Designing an antibody Fv against a DUF3846 domain-containing protein

Target: MTTLRGVLISEDSQVSIIEDPVTSEAGKLGVLYQRLACHSVDRVELTEGVDLWVDDEGLIASRPFNHLATTFALAQGRPTMIFGHALVLGFNDEGETLPLDIDRTGRVAHTLGVSRQMLTRLAGVTRL

Starting heavy and light chains, each numbered sequentially: VH: QVQLVQSGSELKKPGASVKVSCKASGYTFTGNRIHWVRQAPGQGLEWMGWIKISTGRTTYADDFKGRFVFSLDTSVSTAYLQISSLKAEDTAVYYCARAWYIGSTLAYWGQGTLVTVSS VL: DIVMTQSPLSLPVTPGEPASISCKSSQSPLPPGVPILALAWYLQKPGQSPQLLIYWYSLRYSGVPDRFSGSGSGTDFTLKISRVEAEDVGVYYCKQDLAYTAFGQGTKLEIK

Predicted complex (target, then binder):
């Protein structure tokens, strides 16, 4: 029994910590389906042992554009448009999905703060 | 660096079938889809569809539903385009391409495979 | 189904002079309020595979010279080359970045 800690970036660009109990790899996938509210997920590999999980079909399912998650990925050199919820989790050298530790959670929170500042500045200057 | 290497040119008779391969290598950030793009002689690019590497799910553009089948062999990191009941108008260069992320911005392209269909 | 319409389809240019290519999308594939436009530009040089030039309507892909610039709003997009060089010869295609849209017809850029 372990607790899967992650940072959820909801589709309205709100940030929360999730802590869900899991006992297996299949349980981790269940958490992804539940928290992302979808049946098909995809993975954006970020830096320093951190992944971003997303709804693979978020656009087709007409989910809201996730401004913060999109900016967060772009800030790390991963230009991808994200529709729906996004979940930040850890991974190891074998590719196993892991909880975020305290250091990684802090780095994610810092990067999200920078990304939110960038999003606020764009909204104030540019209309699309 | 993502690299896509395609199989060599093919000369076929009408009614035959062909299978073009696209071997992927290198690191990717996202975008586990292989896209297929056709270019008939002297013509523009036609997006044919994609296959999702992790699940084998496919999407075909309307004009390519039927005789065109995408498939995978993940053990050798290779995608395939199979065309059955070949017609002369299937003569084209066929490209595989891959996005560097979940969208469809095609940053990585194979070298193309010429398929010639003639009697 | 989203149709991408390019103009002109043929563009002869004197070396050193600017070039401009228009691309229009029949509709946006994105919901209202999305602050980014999902348009990419590709170049196919003679005898080569297509290569990415511009993504998200205005961002240059790695290694693309700064004489290439993209712009747009709504469904109208423009690719500009500030000073055409001989190596810029080829066919330019636009496409929305999303998996479900077609390429434009192509614009063939040639040296006069």
């Amino acid at each position: 029994m372990t607790t899967l800690r992650g940072v959820l970036i909801s589709e309205d660009s709100q940030v929360s910590i999730i802590e869900d109990p899991v006992t297996s790899e299949a349980g981790k996938l269940g958490v992804l389906y539940q928290r992302l509210a979808c049946h098909s997920v995809d993975r954006v590999e970020l830096t320093e042992g951190v992944d971003l999980w997303v709804d693979d079909e978020g656009l087709i399912a007409s989910r809201p554009f996730n401004h913060l998650a999109t900016t967060f990925a772009l800030a790390q050199g991963r230009p991808t448009m994200i529709f729906g919820h996004a979940l930040v989790l850890g991974f190891n050298d074998e590719g196993e999905t892991l909880p975020l530790d305290i250091d990684r959670t802090g780095r994610v929170a810092h990067t999200l703060g920078v990304s939110r500042q960038m999003l606020t500045r764009l909204a104030g200057v540019t209309r699309l | 660096q993502v690299q896509l290497v395609q199989s060599g040119s093919e000369l076929k008779k009408p009614g035959a079938s062909v299978k073009v391969s696209c071997k992927a290598s290198g690191y990717t950030f996202t975008g586990n889809r292989i896209h297929w793009v056709r270019q008939a002689p002297g013509q523009g690019l036609e997006w044919m569809g994609w296959i999702k590497i992790s699940t084998g799910r496919t999407t075909y553009a309307d004009d390519f539903k039927g005789r065109f089948v995408f498939s995978l062999d993940t053990s050798v990191s290779t995608a395939y385009l199979q065309i059955s009941s070949l017609k002369a108008e299937d003569t084209a260069v066929y490209y595989c391409a891959r996005a560097w992320y979940i969208g469809s911005t095609l940053a990585y392209w194979g070298q193309g495979t010429l398929v010639t269909v003639s009697s | 189904d989203i149709v991408m319409t390019q103009s002109p389809l043929s563009l002869p240019v004197t070396p050193g002079e600017p070039a401009s290519i228009s691309c229009k999308s029949s509709q946006s594939p994105l919901p209202p309020g999305v602050p980014i436009l999902a348009l990419a530009w590709y170049l196919q040089k003679p005898g080569q595979s297509p290569q990415l030039l511009i993504y998200w309507y205005s961002l240059r892909y790695s290694g693309v010279p700064d004489r290439f610039s993209g712009s747009g709003s709504g469904t109208d997009f423009t690719l500009k080359i500030s000073r055409v060089e001989a190596e810029d010869v080829g066919v330019y295609y636009c496409k929305q970045d999303l998996a479900y849209t077609a390429f434009g017809q192509g614009t063939k850029l040639e040296i006069k």

All structures and changes in binding here are predictions, not measurements.

1. Problem: Going by predicted binding, would one regret ordering heavy F29Y+N32R? Solution: Probably; it is far worse than the starting design, which stays the incumbent. In CDR-H1, heavy F29 has no steady target contact and heavy N32 only grazes target D42. The variant cannot be placed reliably on the target, so contacts do not explain the loss.

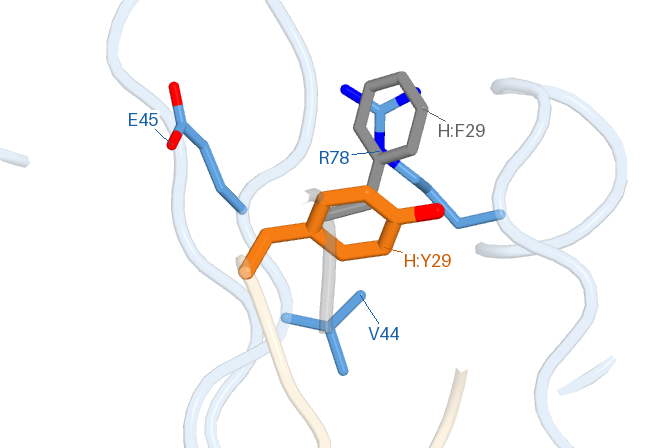
Heavy F29Y near target V44, E45 and R78, with the old side chain gray, the new one orange and target residues blue. These views use one predicted model apiece and draw its polar contacts as dashes; the text goes by what most predictions agree on, which may be fewer bonds.

2. Problem: Does heavy T28S+Y101S+G103N outperform the incumbent in predicted binding? Solution: Yes, and it becomes the incumbent. Heavy T28 merely brushes target E45, whereas serine hydrogen-bonds to both R43 and E45. In CDR-H3, heavy S101 trades packing on target P79 for a hydrogen bond to T80. Heavy N103 replaces a glycine without steady contacts, packing on target M81 and bonding to its backbone. These polar contacts plausibly outweigh heavy I102's lost packing on target D42 and V44, though no mutation earns individual credit.

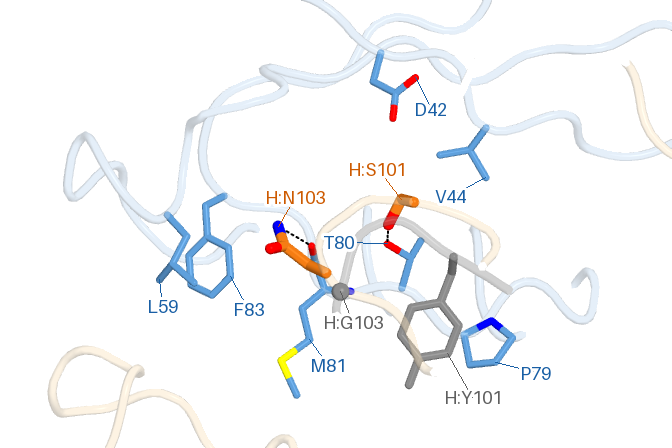
Heavy Y101S+G103N with target D42, P79, T80 and M81.

3. Problem: What does heavy W100R+N103R do to predicted affinity? Solution: It reduces it sharply, leaving no dependable pose. In the incumbent, heavy W100 packs on target R78 and P79, and heavy N103 holds target M81. Long, positively charged side chains may fit poorly beside this arginine and these nonpolar residues.

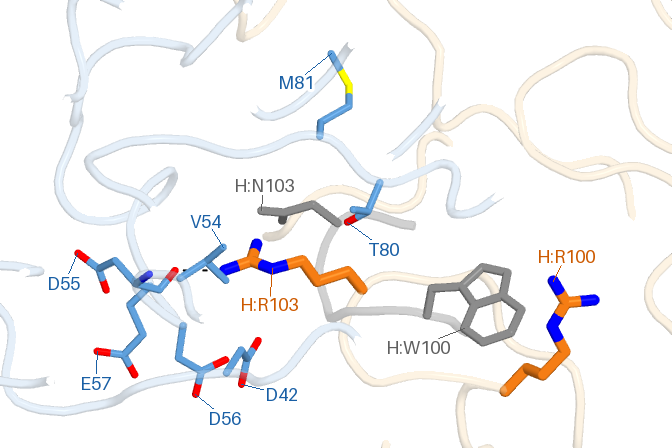
Heavy W100R+N103R with target D42, D56, T80 and M81.

4. Problem: Is heavy W100Y with light V34P+A38F an order one would regret? Solution: Probably; predicted binding is far worse, and the pose is uncertain. All the replaced residues make packing contacts: heavy W100 with target R78 and P79, light V34 with target F65 and F83, and light A38 with target M81. Phenylalanine could crowd the alanine's site, but this variant cannot separate the causes.

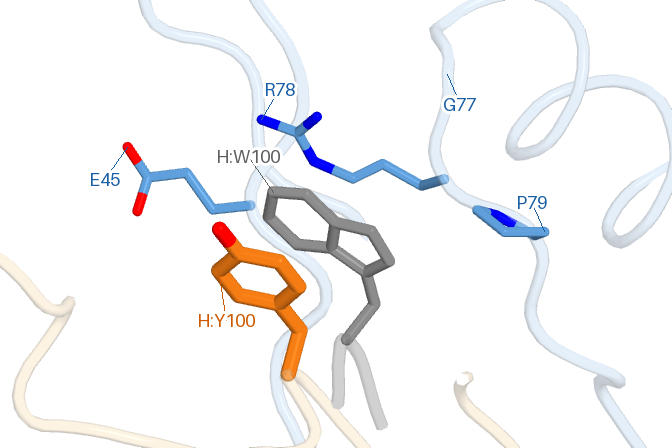
Heavy W100Y with target G77, R78 and P79.

5. Problem: Is heavy Y27H+G31N+R33N predicted to outperform the incumbent? Solution: No, it underperforms. Heavy N31 gains hydrogen bonds and packing with target R43 and E45. However, heavy H27 loses the tyrosine's packing and hydrogen bond at target E45, and neutral heavy N33 gives up salt bridges to target D42 and D56. The losses seem to dominate, even though heavy K52 picks up a salt bridge to target D42.

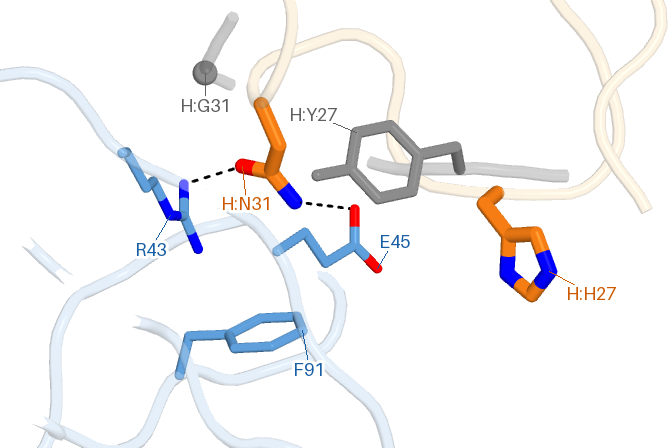
Heavy Y27H+G31N near target R43 and E45, with the old binder laid onto the new pose.

6. Problem: How does light V34I+S58F affect predicted affinity? Solution: It lowers it. Light I34 keeps target F65 but loses F83, while neighboring light P35 comes away from target F65 and H67. Light position 58 has no steady contact before or after. The longer isoleucine may unsettle CDR-L1 against this aromatic patch.

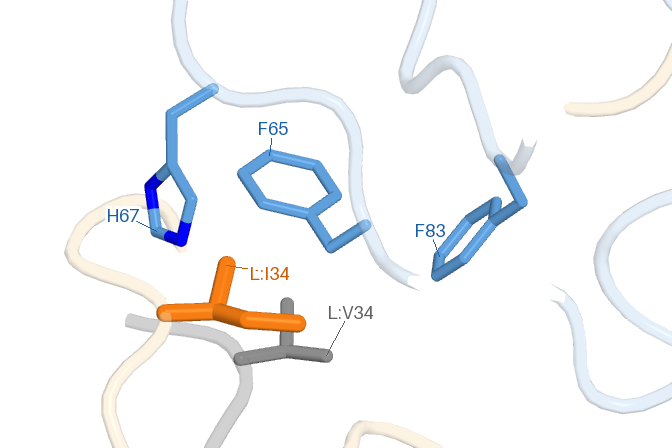
Light V34I with target F65, H67 and F83.

7. Problem: Would the binding prediction make one regret ordering heavy G31L+N32S with light Y55F? Solution: Probably; binding gets worse. Heavy L31 adds packing on target R43 and E45, but heavy S32 loses the backbone hydrogen bond that asparagine makes with target D42. Light framework position 55 packs on target P79 either way. The lost bond is a plausible cause, as is placing leucine against charged residues.

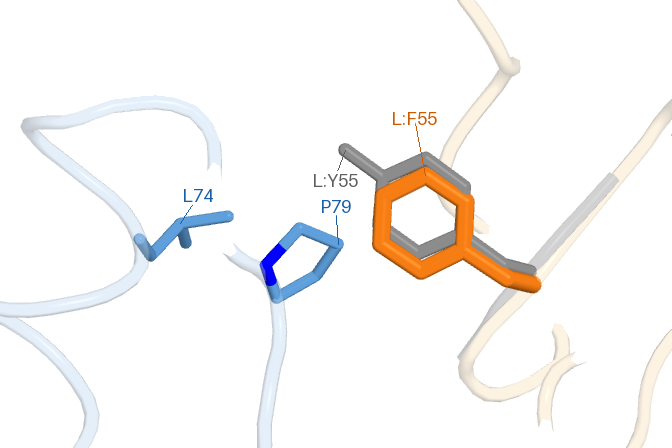
Light Y55F with target L74 and P79.

8. Problem: Does heavy W100Y with light V34P beat the incumbent in predicted binding? Solution: No, it falls far short. Heavy Y100 still packs on target R78 and P79. Light P34 keeps target F65 but loses F83, and light P35 loses target F65. These modest changes hardly explain so large a drop. Compared with variant 4, retaining light A38 restores a pose, which suggests phenylalanine there is disruptive.

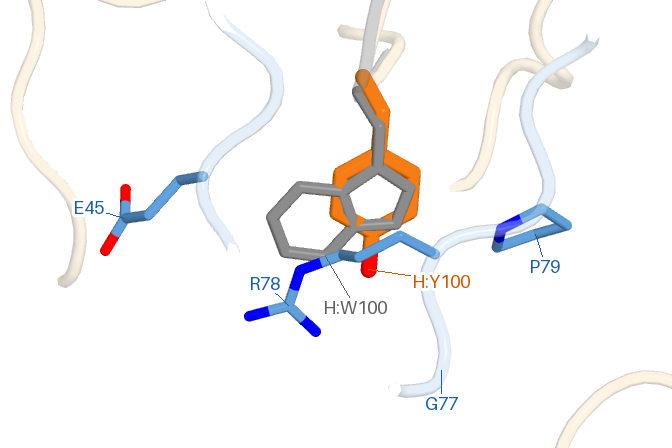
Heavy W100Y beside target E45, R78 and P79.

9. Problem: What do heavy S28Y+W100E and light Y55W do to predicted affinity? Solution: They leave it about the same, so the incumbent stays. Heavy Y28 forfeits serine's hydrogen bonds to target R43 and E45, heavy E100 has no steady contact, and light W55 still packs on target P79. The pose shifts, bringing light L37 onto target M81 while other contacts lapse. The contacts do not explain the tie, but tryptophan at heavy 100 appears dispensable in this arrangement.

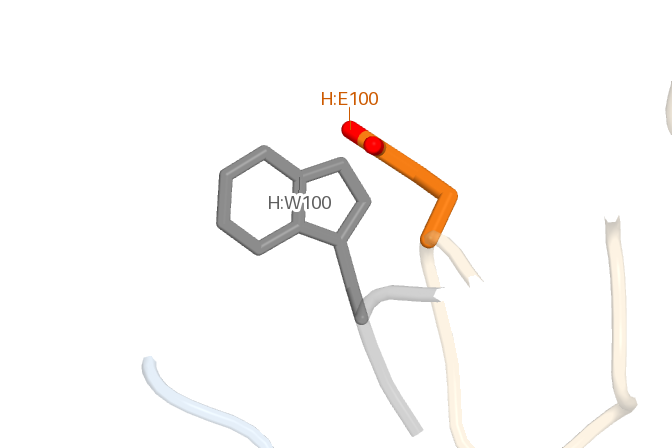
Heavy W100E, with the old binder laid onto the new pose and no target residue close enough to draw.

10. Problem: On predicted binding, is heavy W100Y with light A38L+Y57D a regrettable order? Solution: Probably; it is much worse. Heavy Y100 keeps target R78 but loses P79, light L38 still packs on target M81, and light D57 loses a faint touch on target R127 and L128. Every variant carrying heavy W100Y so far fares very poorly, making it a suspect, though it is never tested alone.

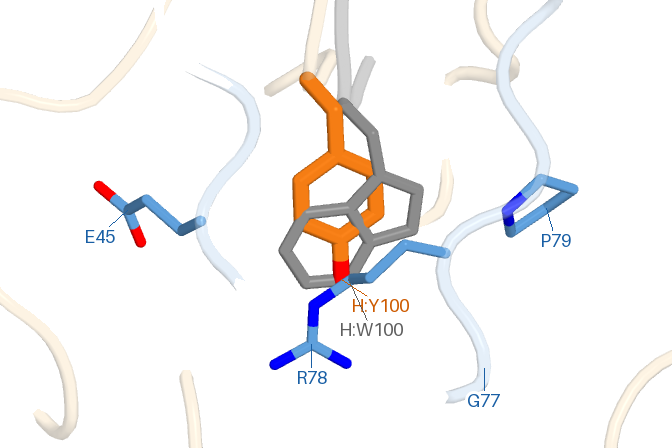
Heavy W100Y near target G77, R78 and P79.

11. Problem: Does light L30V+Y55F+L59N outperform the incumbent in modelled binding? Solution: No, they perform alike, and the incumbent stays. The shorter light V30 gives up packing on target L59, M81 and F83, and light A38 also loses target M81. Perhaps in compensation, light P31 reaches target L59, and light F55 packs on target L74 as well as P79. Light position 59 makes no steady contact either way.

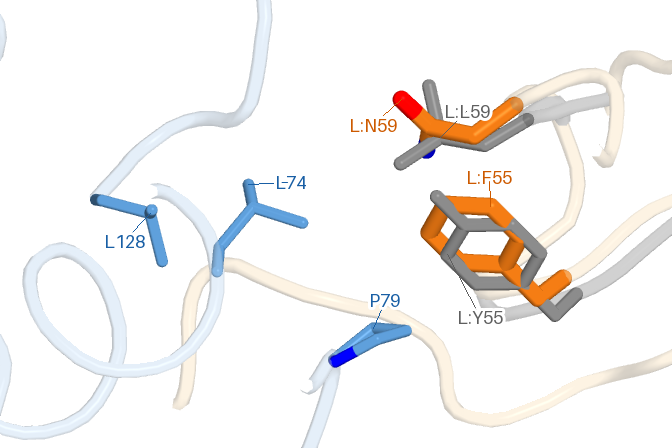
Light Y55F+L59N with target L74, P79 and L128.

12. Problem: What does light W56L+Y57N+L59Y do to computed affinity? Solution: It reduces it greatly, and no reliable pose emerges. In CDR-L2, light W56 spans target T70, L74, P79, T80 and M81, whereas light Y57 and L59 have little or no contact. The likeliest inference is that leucine cannot cover the broad surface that tryptophan does.

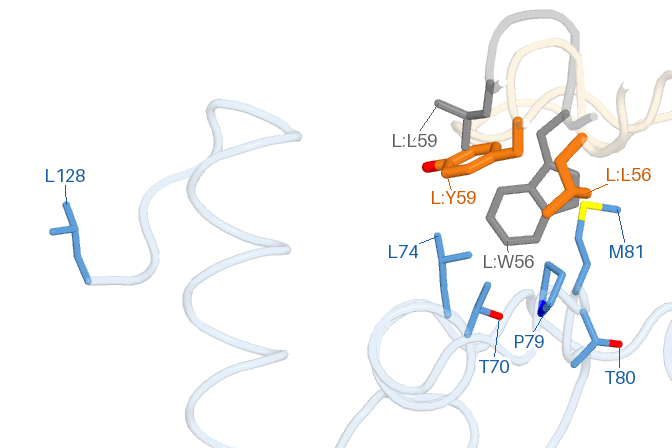
Light W56L+L59Y with target T70, L74, P79, T80 and M81.

13. Problem: Would one regret ordering light I36N+A38F? Solution: Probably; predicted binding is far worse, with no trustworthy pose. Light I36 packs on target F65, M81 and L128, a hydrophobic patch ill suited to asparagine. Light A38F also appears in variant 4, which likewise loses its pose, so crowding near target M81 may contribute.

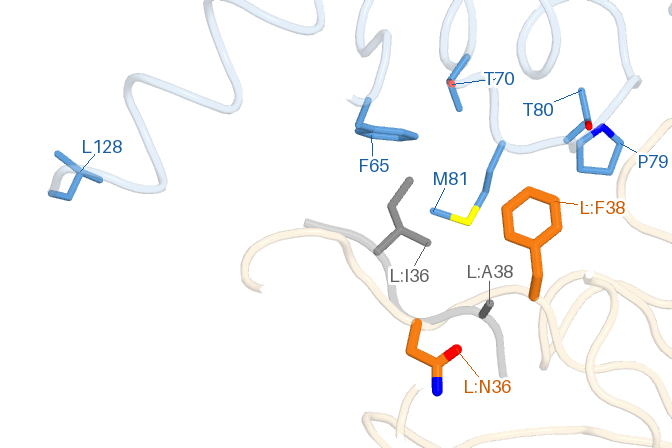
Light I36N+A38F with target F65, M81 and L128.

14. Problem: Is heavy G31Y+T105P with light V34P expected to outperform the incumbent at binding? Solution: Yes, and it takes over as incumbent. Where glycine only skims the target, heavy Y31 packs on target R43 and W53. An aromatic ring can lie against both, and neither asparagine nor leucine here reaches target W53, so this may underlie the gain. Heavy P105 adds a faint touch on target P79, and light P34 keeps target F65 while losing F83. Light V34P is thus tolerable here, casting more suspicion on heavy W100Y in variant 8.

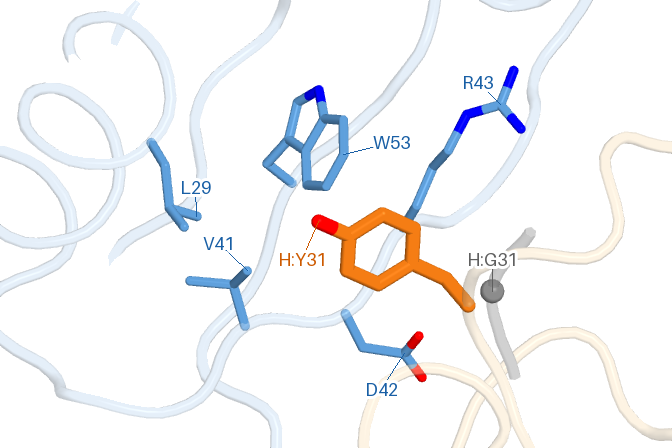
Heavy G31Y with target V41, D42, R43 and W53.

15. Problem: How does heavy S104F with light L98Y change predicted affinity? Solution: It drops steeply. Heavy S104 packs on target T80, but phenylalanine finds no steady contact. In CDR-L3, light Y98 keeps target L59 and loses M81. The backbone pairing of heavy N103 with target M81 also disappears, as do heavy W100's packing on target R78 and heavy K52's bond to target S40. Despite gains elsewhere, the larger rings seem to displace CDR-H3.

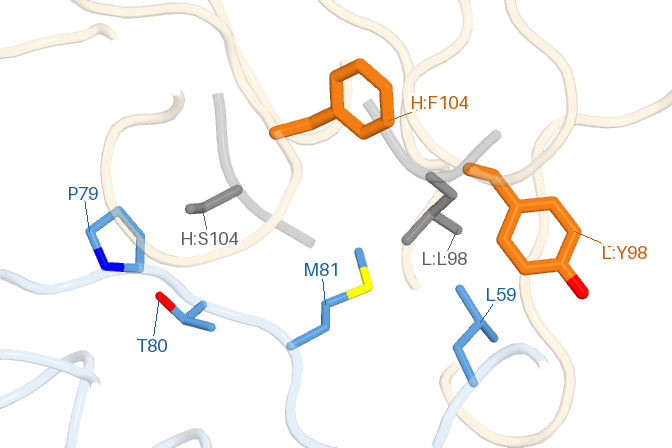
Heavy S104F and light L98Y with target L59, T80 and M81.

16. Problem: Judged by predicted binding, would ordering heavy S101G+I102T bring regret? Solution: No, it improves binding and becomes the incumbent. Heavy I102 hardly meets target D42 and D56, whereas threonine hydrogen-bonds to both; a hydroxyl suits carboxylates better than a hydrocarbon does. Heavy G101 surrenders serine's bond to target T80, and heavy W100 loses target P79. Meanwhile heavy S28 re-forms bonds with target R43 and E45, and heavy Y31 reaches target V41. Glycine may help the loop settle, but the mutations are not tested separately.

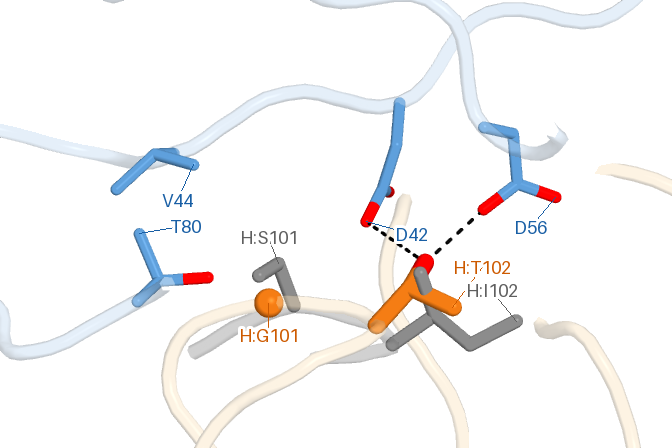
Heavy S101G+I102T with target D42, V44, D56 and T80.

Variant 16 is the best overall, carrying heavy T28S+G31Y+Y101G+I102T+G103N+T105P and light V34P. It is predicted to bind far better than the starting design, with a confidently modelled interface.

Final sequences: VH: QVQLVQSGSELKKPGASVKVSCKASGYSFTYNRIHWVRQAPGQGLEWMGWIKISTGRTTYADDFKGRFVFSLDTSVSTAYLQISSLKAEDTAVYYCARAWGTNSPLAYWGQGTLVTVSS VL: DIVMTQSPLSLPVTPGEPASISCKSSQSPLPPGPPILALAWYLQKPGQSPQLLIYWYSLRYSGVPDRFSGSGSGTDFTLKISRVEAEDVGVYYCKQDLAYTAFGQGTKLEIK

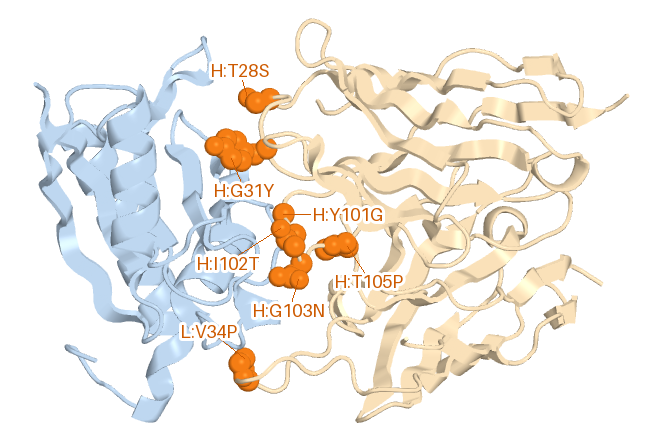
The final complex, with the target pale blue, the binder pale orange and side chains that differ from the start as orange spheres.

The predictions favor a binder that is largely polar along the target's charged strands and hydrophobic over its nonpolar patch. Target D42 and D56 suit hydrogen-bond donors and positive charge, supplied by heavy N32, R33, K52 and T102. Target R43 and E45 take a small hydroxyl at heavy 28, flanked by aromatics: heavy Y27 on target E45, and heavy Y31 on target R43 and W53. Heavy N103 pairs with the backbone of target M81, with small heavy S104 beside it and heavy W100 on target R78.

On the nonpolar side, the predictions favor a broad ring at light 56 over target T70, L74 and P79 through M81, aliphatic light I36 and L98 against target F65, M81 and L59, and a small residue at light 38.

Since mutations always come in groups, the cautions are inferences. The predictions disfavor bulky rings at light 38, light 98 and heavy 104, tyrosine at heavy 100, arginines at heavy 100 and 103, shrinking light W56, making light 36 polar, and removing the polar contacts of heavy 32 and 33.